Scientist: A tyrosine on the target lies against two of the binder's helices and hydrogen-bonds to the backbone of one. The target is a TsetseEP domain-containing protein from Stomoxys calcitrans.

Target sequence: MVVGRTMPQAIINYLIFTVAVSGICRCQAFLLTRTNLECFDDYREKQNANTLLYMDSHLACESVVRKRSKLKVLHSKQDIDVELEKWLLAKATEEMCSNMKACSTIEDHGPFFRCYSTTAMQGAHTSLGMHFNASAVAIELNDDLGEDQKDVMRCTLQARQKFTDDWIDIYRQLLRCLDSI

Starting minibinder: FKEEFEKKKERLLEKGRELKKDKDSYEERILAFNDMAVLGEEYISNGAPEEAYEAIKEFISIFS

The predicted pose of the binder on its target:
């Protein structure tokens, strides 16, 4: 929302700021890195909003939201071997770590960074999905939990999953922003 | 800016060292790996690719 901005004042402030930072370094930063700065500012704003949304969702889970629990019930009806899921998660994490060590053999800084960031993003997509699936099953199979406790845990897990999915998506948005420069 | 980047780097390195102590910290490790990737992007965008390279290698070494 662009409320309260006046054209004459914005133009004057812009001109004053440009003159005040006429040094080579500041002029260069203003002209060359402005779009980069916008990309990172947008990234931080979205991640801050994502964190606040997660905190609000977590608090709301204590007020009970049964609709989210019903959606997870369809997922939890599968007879999944919890130990197999834990083994698969450990294997996926080991593969991610191994791929990152392989990136360390790359001497060129650019290709090294691309290898690392690609590996981290791919590992996040695979390993977090397995983690949340295993956690959902563990909630359903825990005989020591009452249904009210399971409802809260289902709600919290779903909120955490959304937070994590959005965290990765916001990083992808940053990469797209940087590429469009 | 370099002082701010070093501060962010040290926070992530310390977080990595704490996460190594907890063998069940899979989610937190993955998020930290991605936070380190973002810091690398910040270094590179500010003309410091060598610093990005060294910071990421140091971070990876925590988990070796």
């Amino acid at each position: 929302m662009v409320v309260g901005r006046t054209m004459p004042q914005a133009i004057i402030n812009y001109l004053i700021f440009t003159v005040a930072v006429s040094g080579i370094c500041r002029c260069q930063a203003f002209l060359l890195t402005r779009t980069n700065l916008e990309c990172f500012d947008d990234y931080r704003e979205k991640q801050n909003a994502n964190t606040l949304l997660y905190m609000d969702s977590h608090l709301a889970c204590e007020s009970v939201v049964r609709k989210r629990s019903k959606l997870k019930v369809l997922h939890s009806k599968q007879d999944i071997d919890v130990e197999l899921e834990k083994w698969l998660l450990a294997k996926a994490t080991e593969e991610m770590c191994s791929n990152m060590k392989a990136c360390s053999t790359i001497e060129d800084h650019g290709p090294f960074f691309r290898c690392y960031s690609t590996t981290a993003m791919q590992g996040a997509h695979t390993s977090l999905g397995m983690h949340f699936n295993a956690s959902a099953v563990a909630i359903e199979l825990n005989d020591d939990l009452g249904e009210d406790q399971k409802d809260v845990m289902r709600c919290t897990l779903q909120a955490r999953q959304k937070f994590t999915d959005d965290w990765i998506d916001i990083y992808r948005q940053l990469l797209r922003c940087l590429d469009s420069i | 800016f370099k002082e701010e980047f070093e501060k962010k780097k040290e926070r992530l390195l310390e977080k990595g060292r704490e996460l190594k102590k907890d063998k069940d910290s899979y989610e937190e490790r993955i998020l930290a790996f991605n936070d380190m990737a973002v810091l690398g992007e910040e270094y590179i965008s500010n003309g410091a690719p060598e610093e990005a390279y060294e910071a990421i290698k140091e971070f990876i070494s925590i988990f070796s």

What surrounds that tyrosine?

Colleague: It is Tyr116, in a largely hydrophobic, helical site that meets the binder's second and third helices. Every structure and outcome here is a prediction, with no measurement behind it.

Scientist: The first candidate is N34L/E42L. Binder Asn34 only grazes the target around Ala120 and Met121, while Glu42 touches target Phe40 and forms a salt bridge with Arg44. Will it bind worse?

Colleague: No, better, by prediction, and it becomes the working design. The pose shifts, Leu34 settles against Ala120 and Met121, and Leu42 keeps Phe40 without the salt bridge. Extra hydrophobic burial probably helps, though neither substitution can take sole credit.

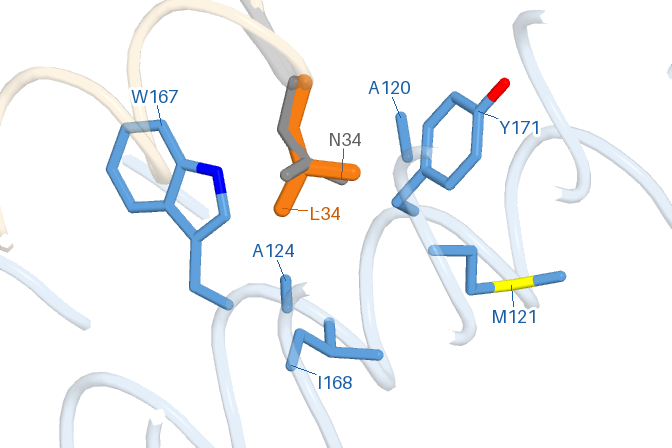
N34L near target Ala120, Met121 and Trp167, with the old side chain gray, the new one orange and target residues blue. These views use one predicted model apiece and draw its polar contacts as dashes; the discussion ignores those that don't recur across predictions.

Scientist: Estimate the effect of I44A/K57E. Binder Ile44 rests on target Phe113, and Lys57 on Phe112.

Colleague: It likely impairs binding severely, so we drop it. No reliable pose emerges. Shrinking the isoleucine could uncover Phe113, and reversing the lysine's charge could also hurt, but the effects cannot be separated.

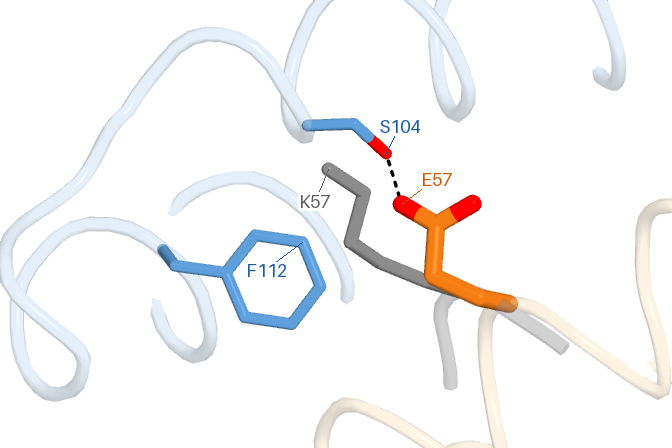
K57E beside target Ser104 and Phe112.

Scientist: Binder Tyr26 lies on target Leu89, Ala90 and Thr93. Does Y26Q outperform the working design?

Colleague: No, they are predicted to perform alike, and Tyr26 stays. Glutamine retains Leu89 and Thr93 and hydrogen-bonds to the latter, so the aromatic ring seems dispensable.

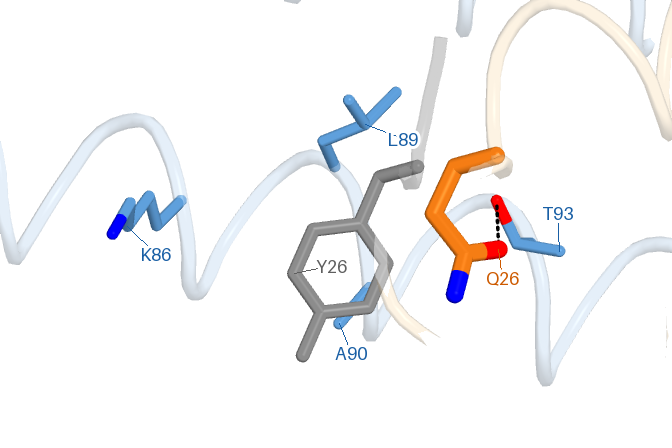
Y26Q with target Lys86, Leu89, Ala90 and Thr93.

Scientist: Binder Glu27 makes a salt bridge with target Arg160 and a hydrogen bond with Thr164. Should E27Y go into affinity maturation?

Colleague: It is optional, as modelled binding hardly changes, and the working design stands. Tyrosine preserves the hydrogen bond and lies against Leu128, His131 and Arg160, perhaps offsetting the lost salt bridge.

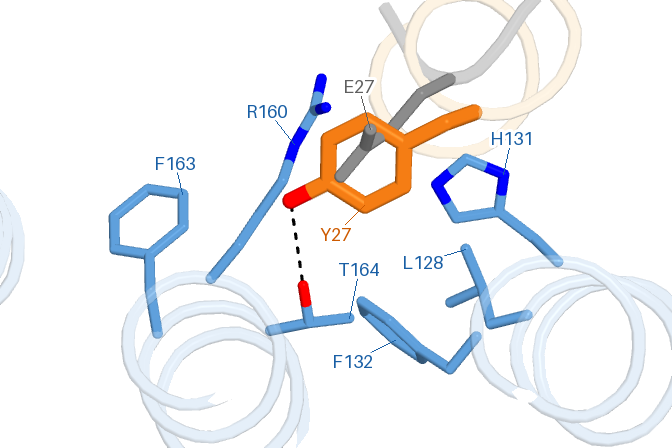
E27Y among target Leu128, His131, Arg160 and Thr164.

Scientist: Is F5M/L34E a better binder? Our Phe5 has no lasting target contact, and Leu34 sits on target Ala120 and Met121.

Colleague: No, it is predicted to be far poorer, and is discarded. The model finds no convincing pose. Burying a carboxylate in a nonpolar patch is the likely cost, although Phe5 might matter to the binder's own fold.

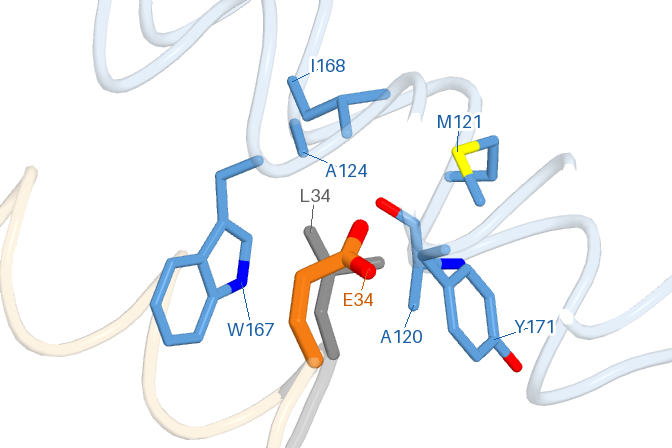
L34E facing target Ala120, Met121 and Trp167.

Scientist: Binder Glu4 has no regular partner on the target. Phe33 touches target Met96, Cys97 and Met100, and its backbone bonds to Tyr116. Following E4I/F33M, how does binding compare?

Colleague: It is computed to be comparable, so nothing is adopted. Ile4 also finds no partner. Met33 loses Cys97 but keeps both methionines and the backbone bond, suggesting that a long, flexible hydrophobe can replace the ring.

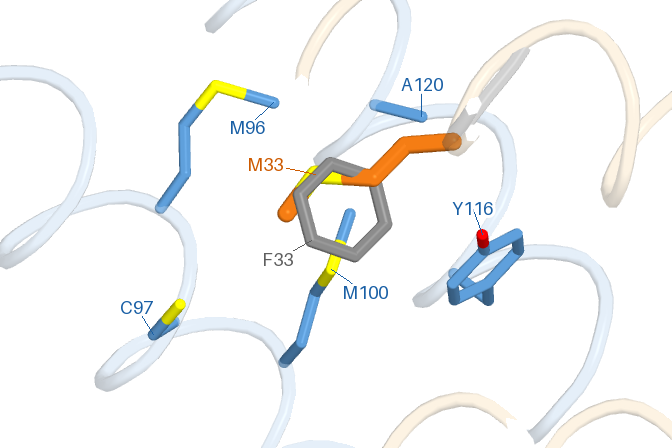
F33M with target Met96, Cys97, Met100 and Tyr116.

Scientist: Y26P/E27F replaces the binder's tyrosine on target Leu89, Ala90 and Thr93, and its glutamate bonded to Arg160 and Thr164. Will it bind worse?

Colleague: Yes, worse in the prediction, and we leave it. Pro26 retains only Leu89, while Phe27 meets Leu128 and Phe163 but makes neither polar bond. Proline may also strain the helix, so either substitution could be responsible.

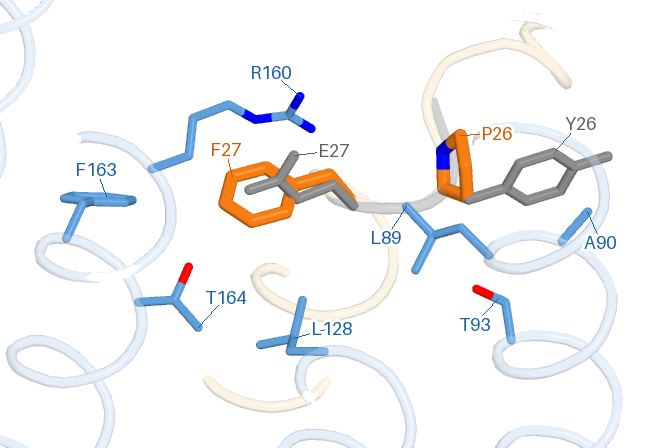
Y26P/E27F near target Leu89, Thr93, Leu128, Arg160 and Phe163.

Scientist: Estimate what L34V does to the binder leucine lying on target Ala120 and Met121.

Colleague: It likely impairs binding, so leucine remains. Valine touches Trp167 and Tyr171 instead. Being nonpolar seems insufficient here: leucine's extra reach probably fills the space better, and valine is less comfortable in a helix.

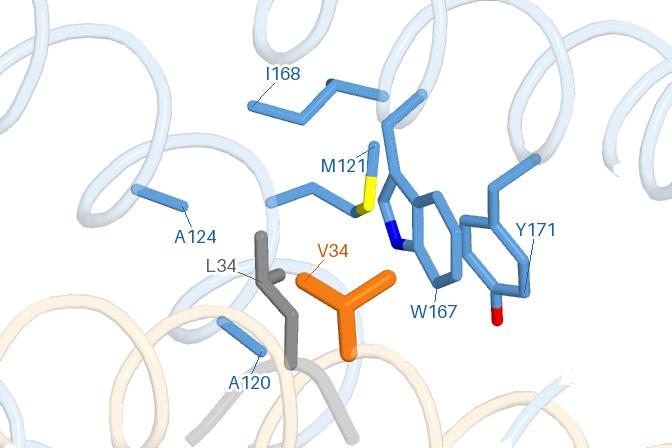
L34V between target Ala120, Met121, Trp167 and Tyr171.

Scientist: Does E4D/E41H outperform the working design? Binder Glu4 lacks a stable contact, and Glu41 nestles among target Phe40, Phe113, Leu175 and Leu178.

Colleague: No, their predicted binding is alike, and both glutamates stay. Asp4 gains nothing. His41 keeps the same neighbours and adds a hydrogen bond to Tyr171, so filling this space may matter more than carrying a negative charge.

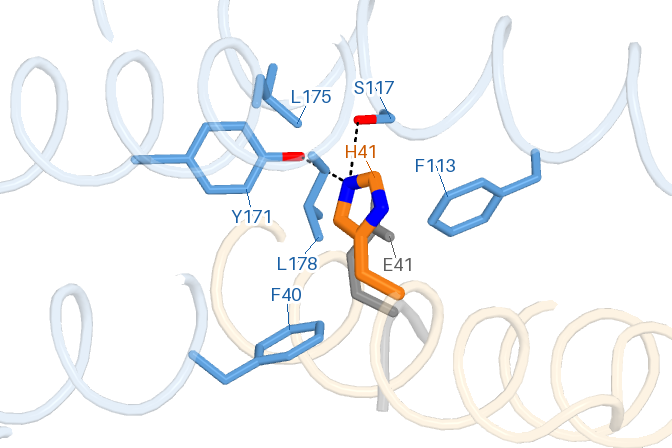
E41H amid target Phe40, Phe113, Tyr171, Leu175 and Leu178.

Scientist: Should F1M/E27Y go forward? Binder Phe1 makes no consistent target contact, and Glu27 still bonds to target Arg160 and Thr164.

Colleague: Yes, it is predicted to boost binding and becomes the working design. In a shifted pose, Met1 reaches target Leu37, while Tyr27 lies on Leu128, His131, Arg160 and Thr164, keeping the hydrogen bond. Since E27Y alone changes little, the gain presumably comes from Met1 or from the pairing.

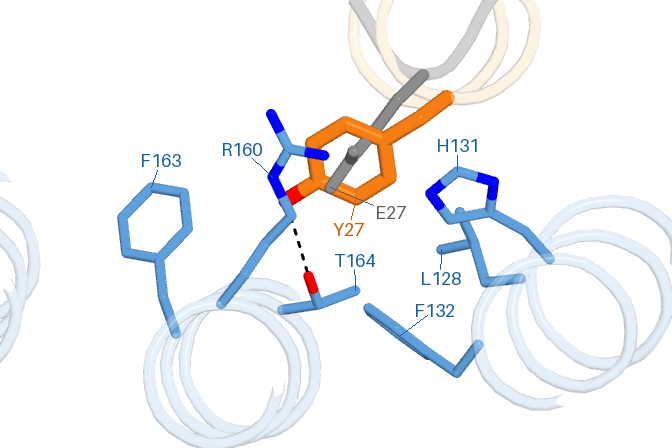
E27Y beside target Leu128, His131, Arg160 and Thr164.

Scientist: Binder Leu42 leans on target Phe40. Is L42V the better binder?

Colleague: No, it is expected to be poorer, and we keep leucine. Valine still touches Phe40, so the contacts leave this unexplained. Its shorter reach or weaker helix preference could contribute.

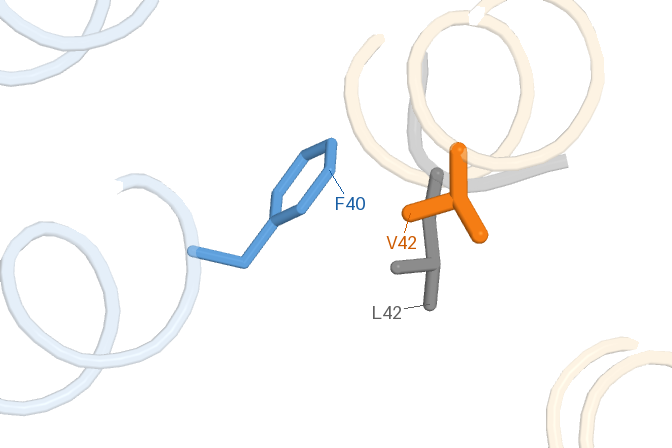
L42V next to target Phe40.

Scientist: Binder Met36 rests against target Tyr116. How does binding compare after M36Y?

Colleague: It is much worse in the model, so methionine stays. The new tyrosine scarcely meets Tyr116. A bulky, rigid ring probably cannot settle where the flexible chain does.

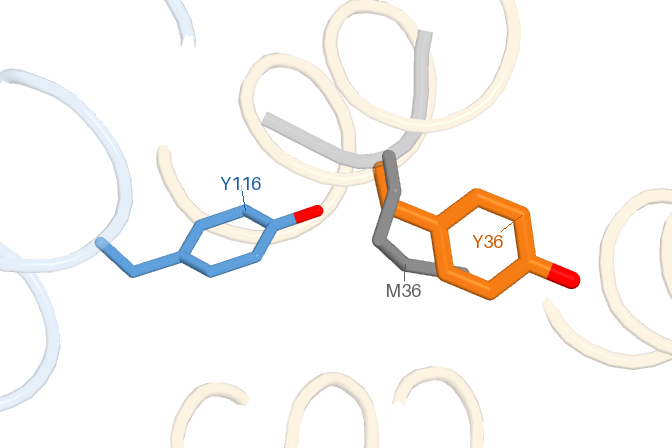
M36Y beside target Tyr116.

Scientist: Binder Tyr27 lies on target Leu128, His131 and Arg160 and bonds to Thr164. Phe33 covers Met96, Cys97 and Met100. Will Y27W/F33L bind worse?

Colleague: Yes, far worse by prediction, and it is set aside. Trp27 reaches target Met7, Ile11 and Phe132 but loses His131 and the hydrogen bond. Leu33 loses Cys97, as the tolerated methionine does, so that loss alone seems an unlikely cause. Tryptophan's bulk or leucine's shape could be at fault.

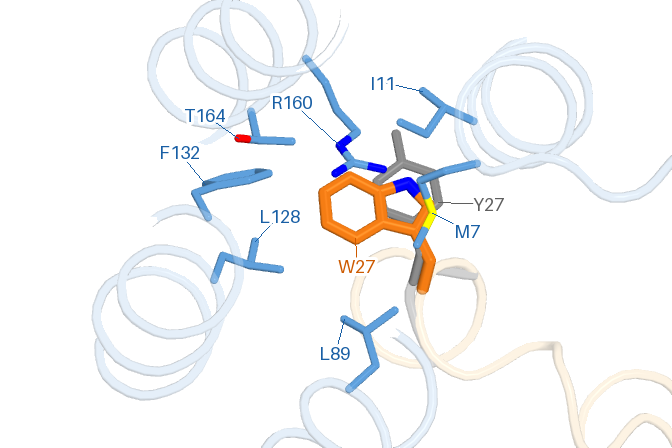
Y27W near target Met7, Ile11, Phe132 and Thr164, with the old binder laid onto the new pose.

Scientist: Estimate the effect of Y26L, replacing the binder tyrosine on target Leu89, Ala90 and Thr93.

Colleague: It likely improves binding, and becomes the working design. The pose shifts, Leu26 contacts Ala92, Thr93 and Ser127, and binder Ile60 regains target Phe112. A compact, helix-friendly hydrophobe may seat here better than tyrosine or glutamine.

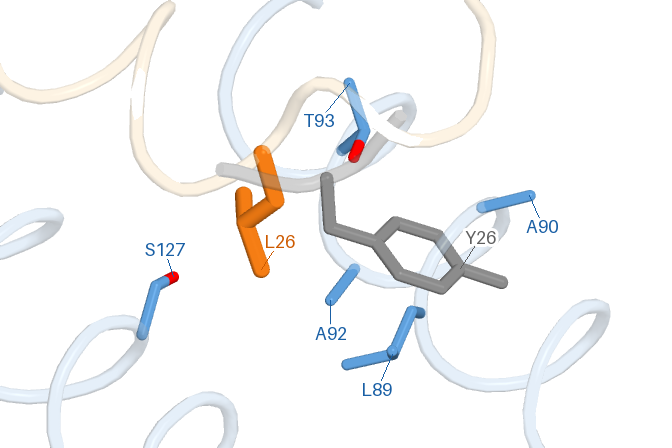
Y26L with target Leu89, Ala92, Thr93 and Ser127.

Scientist: Binder Ala37 touches target Tyr116 and Tyr171, while Pro49 just brushes His109. Does A37V/P49T outperform the working design?

Colleague: No, it is predicted to underperform and is not kept. Val37 adds Ser117 and Thr49 rests on His109, but binder Leu26 loses its target contacts. Valine may wedge the helix away, though the proline's removal could matter too.

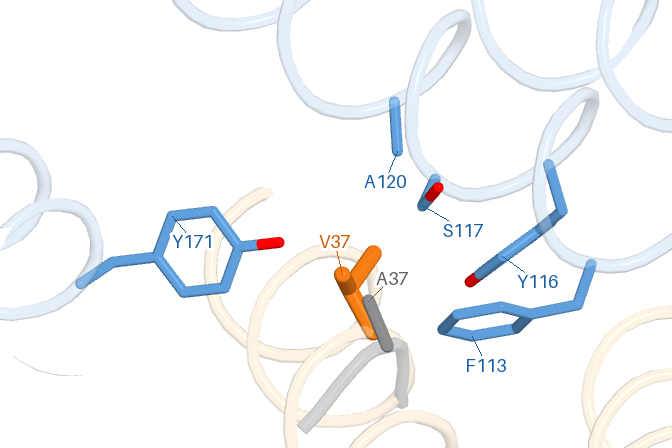
A37V near target Tyr116, Ser117 and Tyr171.

Scientist: Should V38L/E50Q go into maturation? Binder Val38 meets target Tyr43, Tyr171 and Leu174, and Glu50 touches His109.

Colleague: It is optional, with predicted binding about level, so the working design stands. Leu38 trades Leu174 for target Val21, and Gln50 hydrogen-bonds to His109. Contacts elsewhere come and go, perhaps cancelling out.

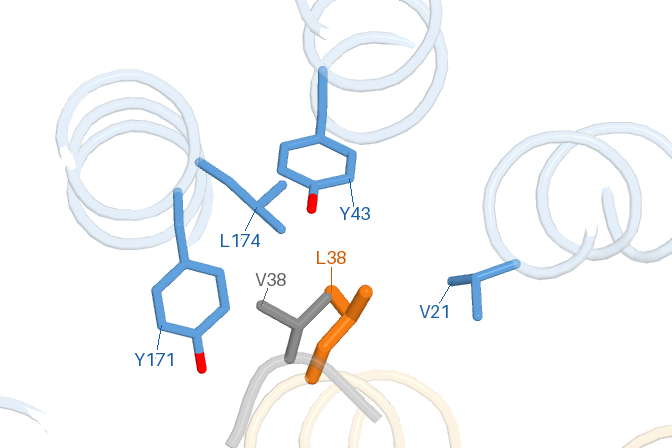
V38L among target Val21, Tyr43, Tyr171 and Leu174.

Scientist: Which design is best overall?

Colleague: The one carrying F1M/Y26L/E27Y/N34L/E42L. It is predicted to bind far better than the start, with a confidently modelled interface.

Final sequence: MKEEFEKKKERLLEKGRELKKDKDSLYERILAFLDMAVLGELYISNGAPEEAYEAIKEFISIFS

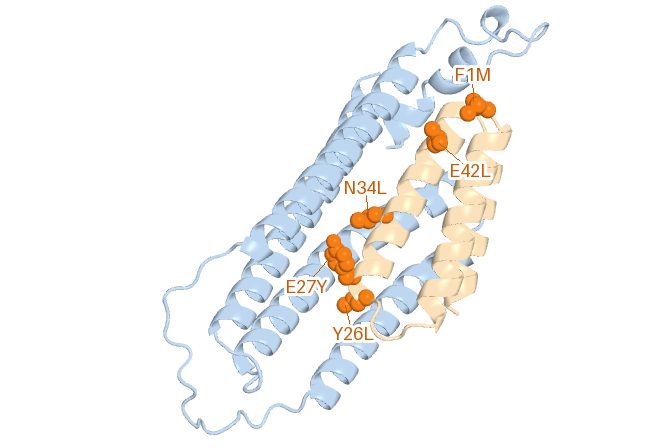
The final complex, with the target pale blue, the binder pale orange and side chains differing from the start as orange spheres.

Scientist: So what does this target want from a binder?

Colleague: The predictions favor a second helix with closely fitted hydrophobic side chains: Leu26 by target Thr93, Leu34 on Ala120 and Met121, and Leu42 on Phe40. Binder position 33 takes phenylalanine or methionine against target Met96 and Met100, while flexible Met36 and small Ala37 suit Tyr116. Position 27 accepts tyrosine or glutamate, both bonding to target Thr164, and position 41 accepts glutamate or histidine. Binder Ile44 and the third helix's Tyr53, Ile56, Lys57 and Ile60 cover the aromatic patch around target Phe112 and Phe113. Met1 accompanies a gain, although it has no steady contact in the final model.

The predictions argue against valine at binder positions 34 or 42 and tyrosine at 36. With less certainty, because these come in paired substitutions, they also disfavor glutamate at 34, proline at 26, tryptophan at 27, valine at 37, and giving up Ile44 and Lys57.